Client: The target is the spliceosomal protein DIB1 from Saccharomycetales: MGSVFLPHLRTGWHVDQAILSEDDRLVIVRFGREEEKDCMIIDEVLFQISEKIKNFAVIYLCNIDRVPDFNTMYELDNPGEPFTIMFFYRNKHMMCDFGTGNNNKLNFMISDKQELIDIIETIYRGAKKGKGLVISPTDYSTVRKLR

The starting antibody Fv is: VH: EVKLHQSGAELVNPGASVKISCKAPGYIIRLHAMEWVKQRPGHGLEWIGEIKPGLGKINYNEKFKDKATFTADTSSNTAYMQLSSLTSDDSAVYYCAKGAVLYWGQGTTVTVSS VL: DIELTQSPSSMYASLGERVTITCKASQDIRKYLNWFQQKPGKSPKTLIYHASRLKDGVPSRFSGSGSGQDYSLIISSLEFEDMGIYYCLQNYGKPFTFGGGTKLELK

Here is the predicted structure of the unmutated complex.
Amino acid sequence: MGSVFLPHLRTGWHVDQAILSEDDRLVIVRFGREEEKDCMIIDEVLFQISEKIKNFAVIYLCNIDRVPDFNTMYELDNPGEPFTIMFFYRNKHMMCDFGTGNNNKLNFMISDKQELIDIIETIYRGAKKGKGLVISPTDYSTVRKLR
Amino acid sequence: EVKLHQSGAELVNPGASVKISCKAPGYIIRLHAMEWVKQRPGHGLEWIGEIKPGLGKINYNEKFKDKATFTADTSSNTAYMQLSSLTSDDSAVYYCAKGAVLYWGQGTTVTVSS
Amino acid sequence: DIELTQSPSSMYASLGERVTITCKASQDIRKYLNWFQQKPGKSPKTLIYHASRLKDGVPSRFSGSGSGQDYSLIISSLEFEDMGIYYCLQNYGKPFTFGGGTKLELK
């Protein structure tokens, strides 16, 4: 029940404060609706890795109906996209080239814990070097985009 | 409570330029889109466009593409709109807004003298 | 551009009356519609976002409904402080566009 145990950000202000609260860790925000099946699945994966990544990342959840502030900006409510995961370091939105044509967000299912950890580590290392864009350790160009 | 704070009223000559500022205390403008809106009596409300500093993107309404220029200074946490080649048609109240026009600034009245 | 047709353009209503204002979009906007109020000489104040969600601090007599192309703002029991101009705004497609406004006056 990762959607129950992971912290929820209740307003756009809380999203900004969560991102500000970290000097040296990656802030991970999952945007979505925790009632949706794919969102519950990814939240469980995120919860299960949270302890392993705690030294370099922290995970927050944000309901896009309750917090609409970012929906049009990041195109969060697309049909067939049950969730979006975004990464922030020191108040900066971190981009990652997954090979999908969208570097702004992770919007496809990853059920393998180590695969997700590897992505997060790669983004963190790039952020520490001052990079705004990193290349994913795995190529997802063949992944069919969730609608 | 979100408050967007805009610079004060401007009285300007035709042909001049004006630059309006907008701050969102407590928010990180790099993480948000800032929108600009024009209001004149008899012409309703018009969306001028938006700036997304964190994405490096600016979208102008085509009607205003040659009139307005958006910038943002993330170090001072301030968004700006410059209006150029001012005419009497540019006399209006201008608003900044945030969250896809969810939160409104107090407005800046621009008056172009004859 | 997505057109919003707001009705009526003006109306008179009595205190305690139920008021309904409508906004019709030229295409499906998937509930990306805000309602805001503007009093003379004041900045706009958002009442409703995402068609039906009440913004914090807005009295519960305000409500919104609708989907697709058809949206409504409802004031369940009109109060004196509710006089002003009401607008809808779509933030689904760019350019964002506004309804023409509804001036609400005391009868």
């Amino acid at each position: 029940m990762g959607s129950v145990f992971l912290p929820h950000l209740r307003t756009g202000w809380h999203v900004d404060q969560a991102i500000l609260s970290e000097d040296d860790r990656l802030v991970i925000v999952r945007f979505g609706r925790e009632e949706e099946k794919d969102c519950m699945i990814i939240d469980e994966v995120l919860f299960q890795i949270s302890e392993k990544i705690k030294n370099f990342a922290v995970i927050y959840l944000c309901n896009i109906d309750r917090v609409p502030d970012f929906n049009t900006m990041y195109e969060l409510d697309n049909p067939g996209e049950p969730f979006t995961i975004m990464f922030f370091y020191r108040n900066k939105h971190m981009m990652c080239d997954f090979g999908t044509g969208n570097n702004n967000k992770l919007n496809f299912m990853i059920s393998d814990k180590q695969e997700l950890i590897d992505i997060i580590e790669t983004i963190y290392r790039g952020a520490k070097k001052g990079k705004g864009l990193v290349i994913s350790p795995t190529d997802y160009s063949t992944v069919r985009k969730l609608r | 409570e979100v408050k967007l704070h805009q610079s004060g009223a401007e009285l300007v000559n035709p042909g001049a330029s004006v630059k309006i500022s907008c701050k969102a205390p407590g928010y990180i403008i790099r993480l948000h889109a800032m929108e600009w809106v024009k209001q004149r009596p008899g012409h309703g409300l018009e969306w001028i466009g938006e700036i997304k500093p964190g994405l490096g993107k600016i979208n102008y309404n085509e009607k205003f593409k040659d009139k307005a220029t958006f910038t943002a200074d993330t170090s001072s946490n301030t968004a700006y709109m410059q209006l150029s080649s001012l005419t009497s048609d540019d006399s209006a109240v201008y608003y900044c807004a945030k969250g896809a026009v969810l939160y409104w600034g107090q407005g800046t009245t621009v008056t172009v003298s004859s | 551009d997505i057109e919003l047709t707001q009705s009526p353009s003006s109306m008179y209503a009595s205190l305690g009356e139920r008021v309904t204002i409508t906004c019709k979009a030229s295409q499906d906007i998937r509930k990306y519609l805000n309602w805001f109020q503007q009093k003379p000489g004041k900045s706009p104040k958002t009442l409703i976002y995402h068609a039906s969600r009440l913004k914090d601090g807005v009295p519960s007599r305000f409500s919104g409904s609708g989907s697709g192309q058809d949206y409504s703002l409802i004031i369940s029991s009109l109060e004196f402080e509710d006089m002003g101009i009401y607008y809808c705004l779509q933030n689904y497609g760019k350019p964002f566009t506004f309804g023409g406004g509804t001036k609400l006056e005391l009868k």

Consultant: Every structure and binding outcome here is computed rather than measured.

Client: Numbering sequentially along the heavy chain (HC) and light chain (LC), which way does affinity move with HC G54W/LC R30S?

Consultant: It is predicted to stay about where it is. HC Gly54 has no steady contact, whereas tryptophan lies against target Met73, Tyr74 and His93. However, neighbouring HC Lys52 and Leu55 lose their hold on target Met73 and Tyr74, and LC Ser30 gives up arginine's salt bridge and hydrogen bond to target Asp77. Gains and losses may cancel. The starting design remains the running best.

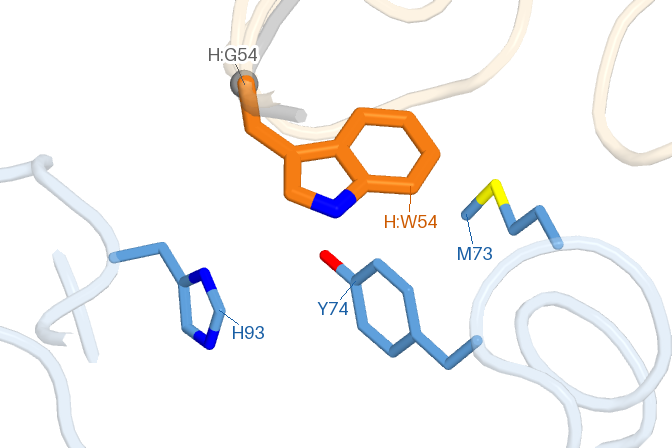
HC G54W, with the old residue in gray, the new in orange, and target Met73, Tyr74 and His93 in blue. Only one of the repeated predictions is pictured each time, with dashes for its possible hydrogen bonds; the description keeps to bonds found in a majority of the models.

Client: Does HC I28F/L55R cost us anything in binding?

Consultant: Yes, predicted binding weakens. HC Phe28 still touches target Leu20 but lacks isoleucine's backbone hydrogen bond to target Asp16 and its contact with Asn91. HC Arg55 keeps leucine's contact with target Tyr74 and adds a hydrogen bond to His93. The ring may fit poorly, but either edit could be responsible, and neither is kept.

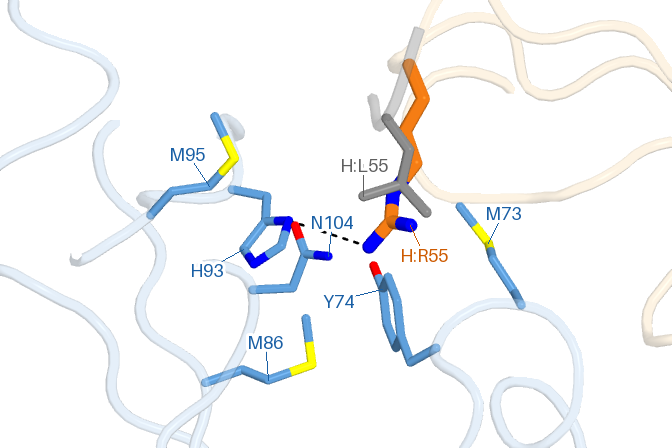
HC L55R beside target Met73, Tyr74, His93 and Asn104.

Client: If HC G99H/LC R30Y were made, would binding suffer?

Consultant: Yes, predicted binding suffers badly. Beforehand, HC Gly99 grazes target Asp69 and LC Arg30 pairs with target Asp77. Afterwards, the antibody cannot be placed reliably on the target, so there are no new contacts to explain the drop. Both edits are discarded.

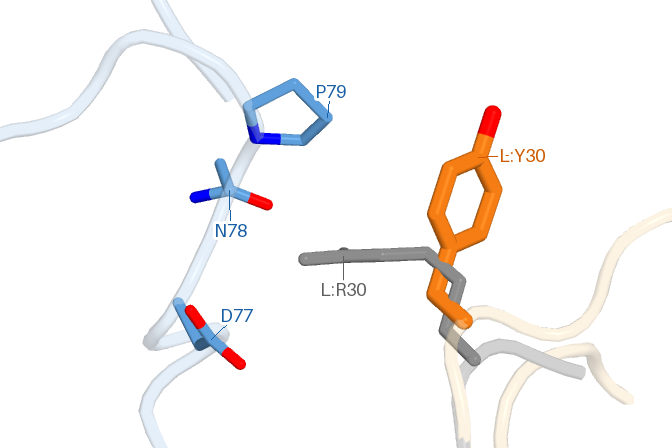
LC R30Y with target Asp77, Asn78 and Pro79.

Client: Is HC I28K/K52W expected to enhance or reduce affinity?

Consultant: It is expected to do neither. HC Lys28 loses isoleucine's contacts with target Asp16, Leu20 and Asn91. The binder shifts, and HC Trp52 rests against target Trp13, His14 and Gln17, whereas lysine engages Met73. This looks like a different arrangement of similar quality, and the running best stands.

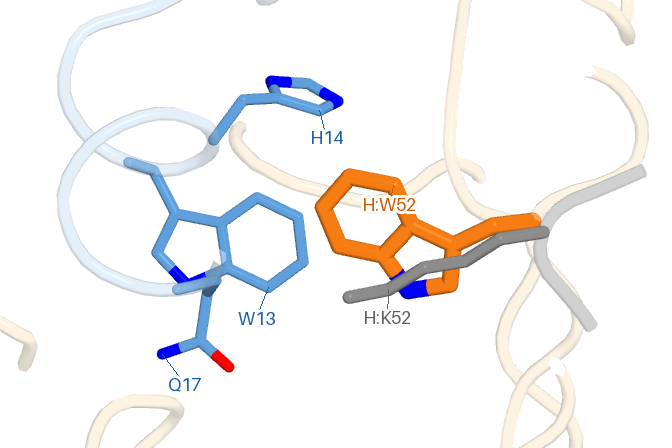
HC K52W near target Trp13, His14 and Gln17, with the old binder laid onto the new pose.

Client: If HC L31K went in, would the complex be more or less stable?

Consultant: About equally stable, as modelled. In CDR-H1, Leu31 nestles against target Ile19 and Phe88 and makes a backbone hydrogen bond to target Tyr74. Lysine keeps that bond and the Ile19 contact, adding a salt bridge to target Asp16 and a hydrogen bond to Asn91. But the pose shifts and HC Ile28 lets go of target Asp16 and Leu20, which may offset the gain. The edit is not kept.

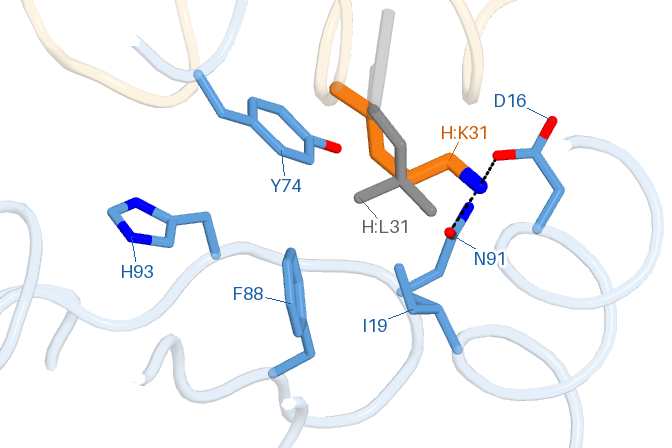
HC L31K among target Asp16, Ile19, Tyr74, Phe88 and Asn91.

Client: Would you expect HC G99R to destabilise the complex?

Consultant: No, predicted stability is much the same. Where glycine in CDR-H3 only brushes target Asp69, arginine forms salt bridges with both target Asp16 and Asp69. Meanwhile HC Ile28 loses its backbone bond to that same Asp16. This loss, plus the cost of stripping water from charged groups, could absorb the benefit. The running best is unchanged.

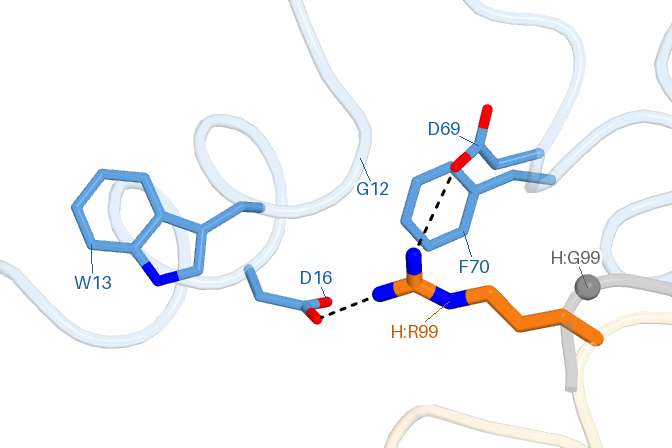
HC G99R with target Trp13, Asp16, Asp69 and Phe70.

Client: Which direction does affinity move with HC L31M?

Consultant: Downward, in the prediction. Methionine touches target Ile19 and Phe88 just as leucine does, though the backbone hydrogen bond to target Tyr74 disappears. These contacts alone don't settle the cause. Perhaps a flexible side chain pays more to be held still while gaining no new partner. The edit is dropped.

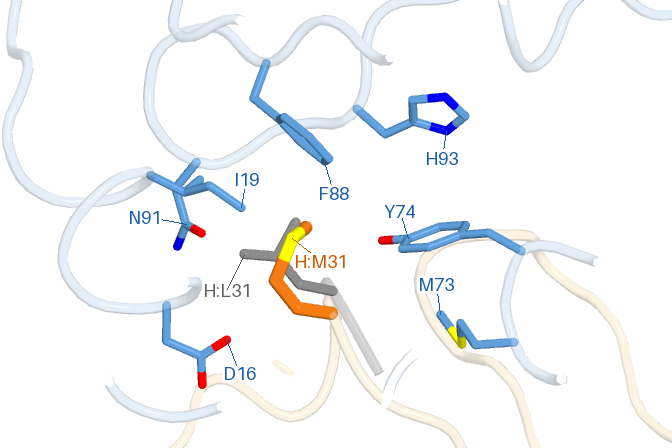
HC L31M beside target Ile19, Tyr74 and Phe88.

Client: Does LC R30K/Y49S cost us any binding?

Consultant: Yes, some modelled binding is lost. LC Lys30 keeps the positive charge but not arginine's grip on target Asp77, possibly because it is shorter and offers fewer hydrogen bonds. In the framework, LC Tyr49 bonds to the backbone of target Arg66 and leans on Pro68, and the small serine does neither. The two losses cannot be separated, and both edits are left out.

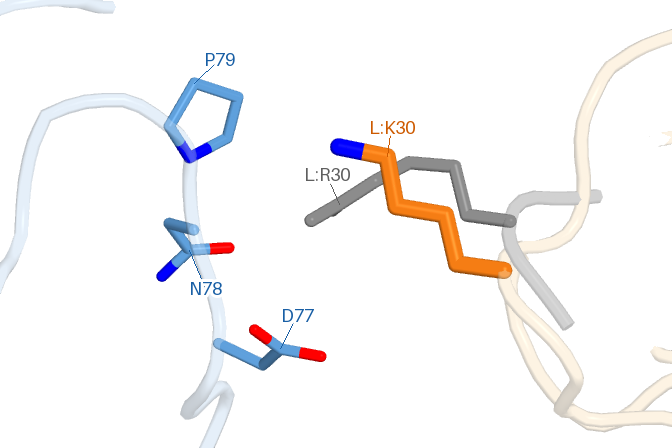
LC R30K near target Asp77, Asn78 and Pro79.

Client: Would binding suffer with HC H32S/L55M?

Consultant: No, it is predicted to hold steady. HC His32 hydrogen-bonds to target Asp16 and touches Phe70, while serine merely skims target Met73. HC Met55 retains leucine's contact with target Tyr74 and also reaches Asn104. That reach, with a new salt bridge from HC Lys52 to target Glu75, may compensate. Neither edit is carried forward.

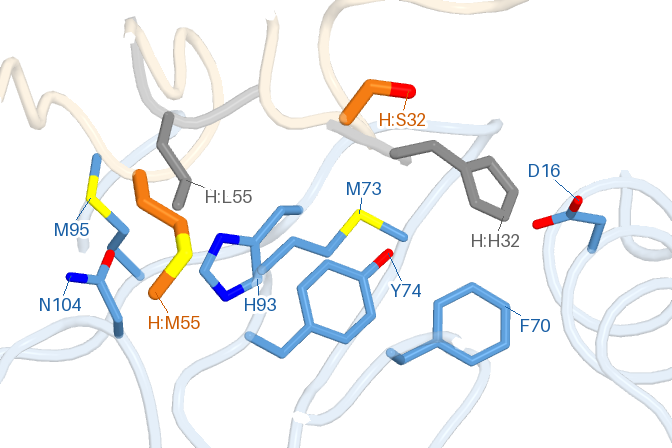
HC H32S/L55M with target Asp16, Phe70, Met73, Tyr74 and Asn104.

Client: Is HC L55I expected to be affinity-enhancing or affinity-reducing?

Consultant: It is expected to be reducing. In CDR-H2, Leu55 sits against target Tyr74, but isoleucine loses that contact and hardly reaches target Met73. The two are similarly hydrophobic, so shape is the likely cause: isoleucine branches closer to the backbone. Leucine stays.

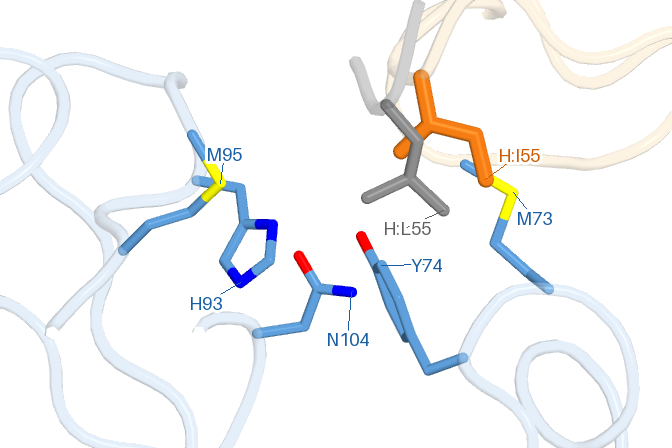
HC L55I beside target Met73, Tyr74 and His93.

Client: With HC A33G, would the complex be more or less stable?

Consultant: The prediction is about equally stable. The methyl group of HC Ala33 rests on target Met73, and glycine leaves only a faint contact. Elsewhere HC Leu55 picks up target Asn104, while LC Tyr49 loses its bond to target Arg66. The methyl seems to contribute little, but removing it brings no gain, so alanine remains.

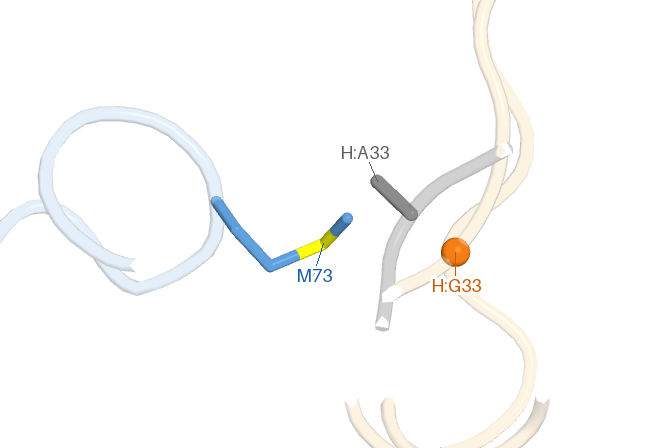
HC A33G next to target Met73.

Client: Would you expect HC L31F to destabilise the complex?

Consultant: No, it is predicted to stabilise it. Phenylalanine keeps leucine's contact with target Ile19, gives up Phe88 and the backbone bond to Tyr74, and spreads across target Asp16, Leu20 and Asn91. A broad, rigid ring plausibly covers this partly hydrophobic patch better. HC Lys52 also gains a salt bridge to target Glu75, although some neighbouring CDR-H1 contacts go. This becomes the running best.

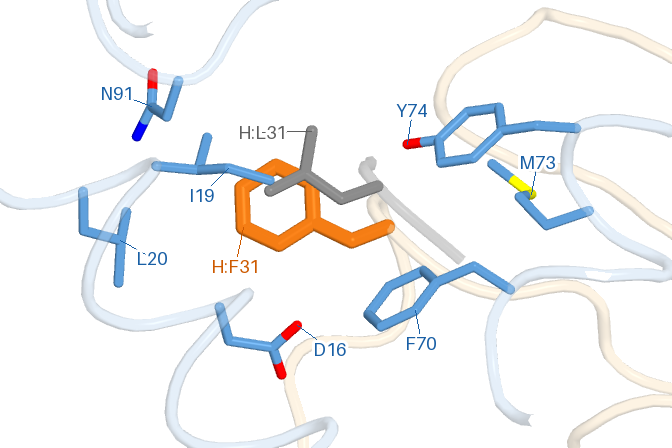
HC L31F among target Asp16, Ile19, Leu20 and Asn91.

Client: On that background, which way does affinity move with HC G99S/LC Y32K?

Consultant: Upward, as computed. HC Gly99 only grazes target Asp69 and Thr72, whereas serine settles against Asp69 and hydrogen-bonds to its backbone. In CDR-L1, Lys32 exchanges tyrosine's hydrogen bonds to target Asp77 for a salt bridge. A small hydrogen-bond donor and a positive charge both seem suited to this acidic surface, though neither can take sole credit. Both join the running best.

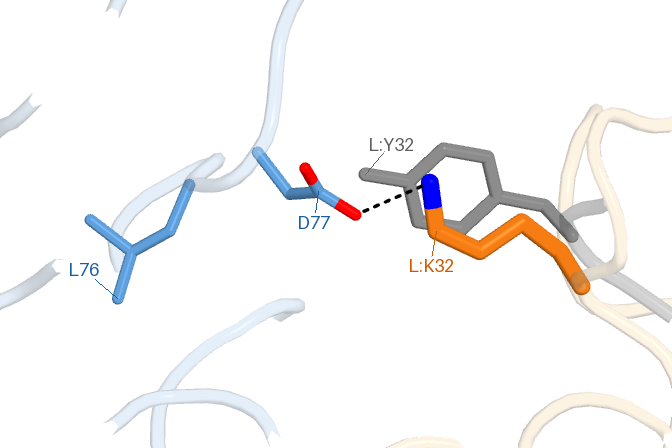
LC Y32K beside target Leu76 and Asp77.

Client: Does HC S99N/LC Y49N cost us anything?

Consultant: Yes, predicted binding falls. HC Asn99 still touches target Asp69 but lacks serine's hydrogen bond. LC Asn49 scarcely reaches target Pro68, whereas tyrosine covers it and, in the running best, bonds to the backbone of target Asp65. Either loss could matter, and neither edit is kept.

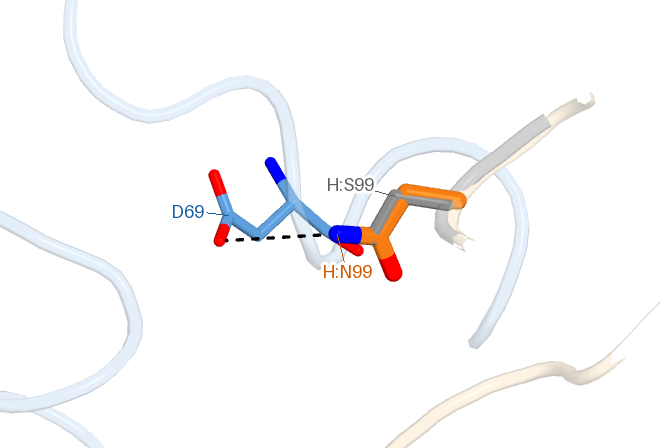
HC S99N next to target Asp69.

Client: Which design is best overall?

Consultant: The one carrying HC L31F/G99S and LC Y32K. It has a confidently modelled interface and is predicted to bind far better than the start: VH: EVKLHQSGAELVNPGASVKISCKAPGYIIRFHAMEWVKQRPGHGLEWIGEIKPGLGKINYNEKFKDKATFTADTSSNTAYMQLSSLTSDDSAVYYCAKSAVLYWGQGTTVTVSS VL: DIELTQSPSSMYASLGERVTITCKASQDIRKKLNWFQQKPGKSPKTLIYHASRLKDGVPSRFSGSGSGQDYSLIISSLEFEDMGIYYCLQNYGKPFTFGGGTKLELK

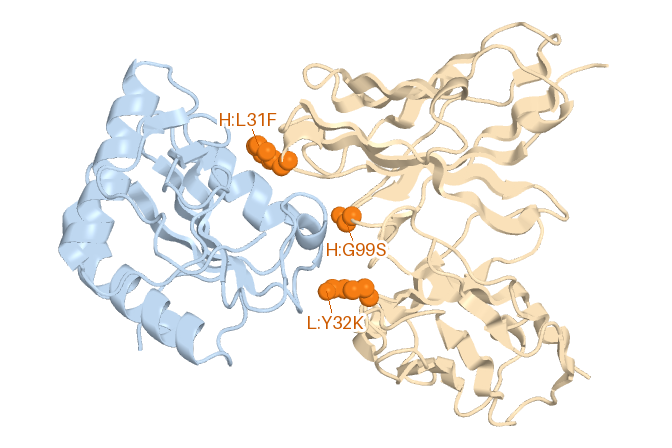
The whole final complex, with the target pale blue, the binder pale orange and the side chains that differ from the start as orange spheres.

Client: What does this target want from a binder?

Consultant: The predictions favor hydrophobic packing flanked by polar partners for the target's acidic residues. Against the target helix bearing Asp16, Ile19 and Leu20, they favor phenylalanine at HC 31, supported by HC Ile28 and His32. Around target Met73, Tyr74 and Glu75, they favor leucine's shape at HC 55, with HC Lys52 supplying charge. Small, polar HC Ser99 at target Asp69 and positive LC Lys32 at target Asp77 are favored as a pair. LC Arg30 and aromatic LC Tyr49 complete the interface at target Asp77 and Pro68.

They disfavor methionine at HC 31 and isoleucine at HC 55. Paired edits also suggest caution about shrinking LC Tyr49, about HC I28F/L55R, and especially about HC G99H/LC R30Y. Extra salt bridges or large rings bring no predicted gain by default, so weigh each new contact against those it displaces.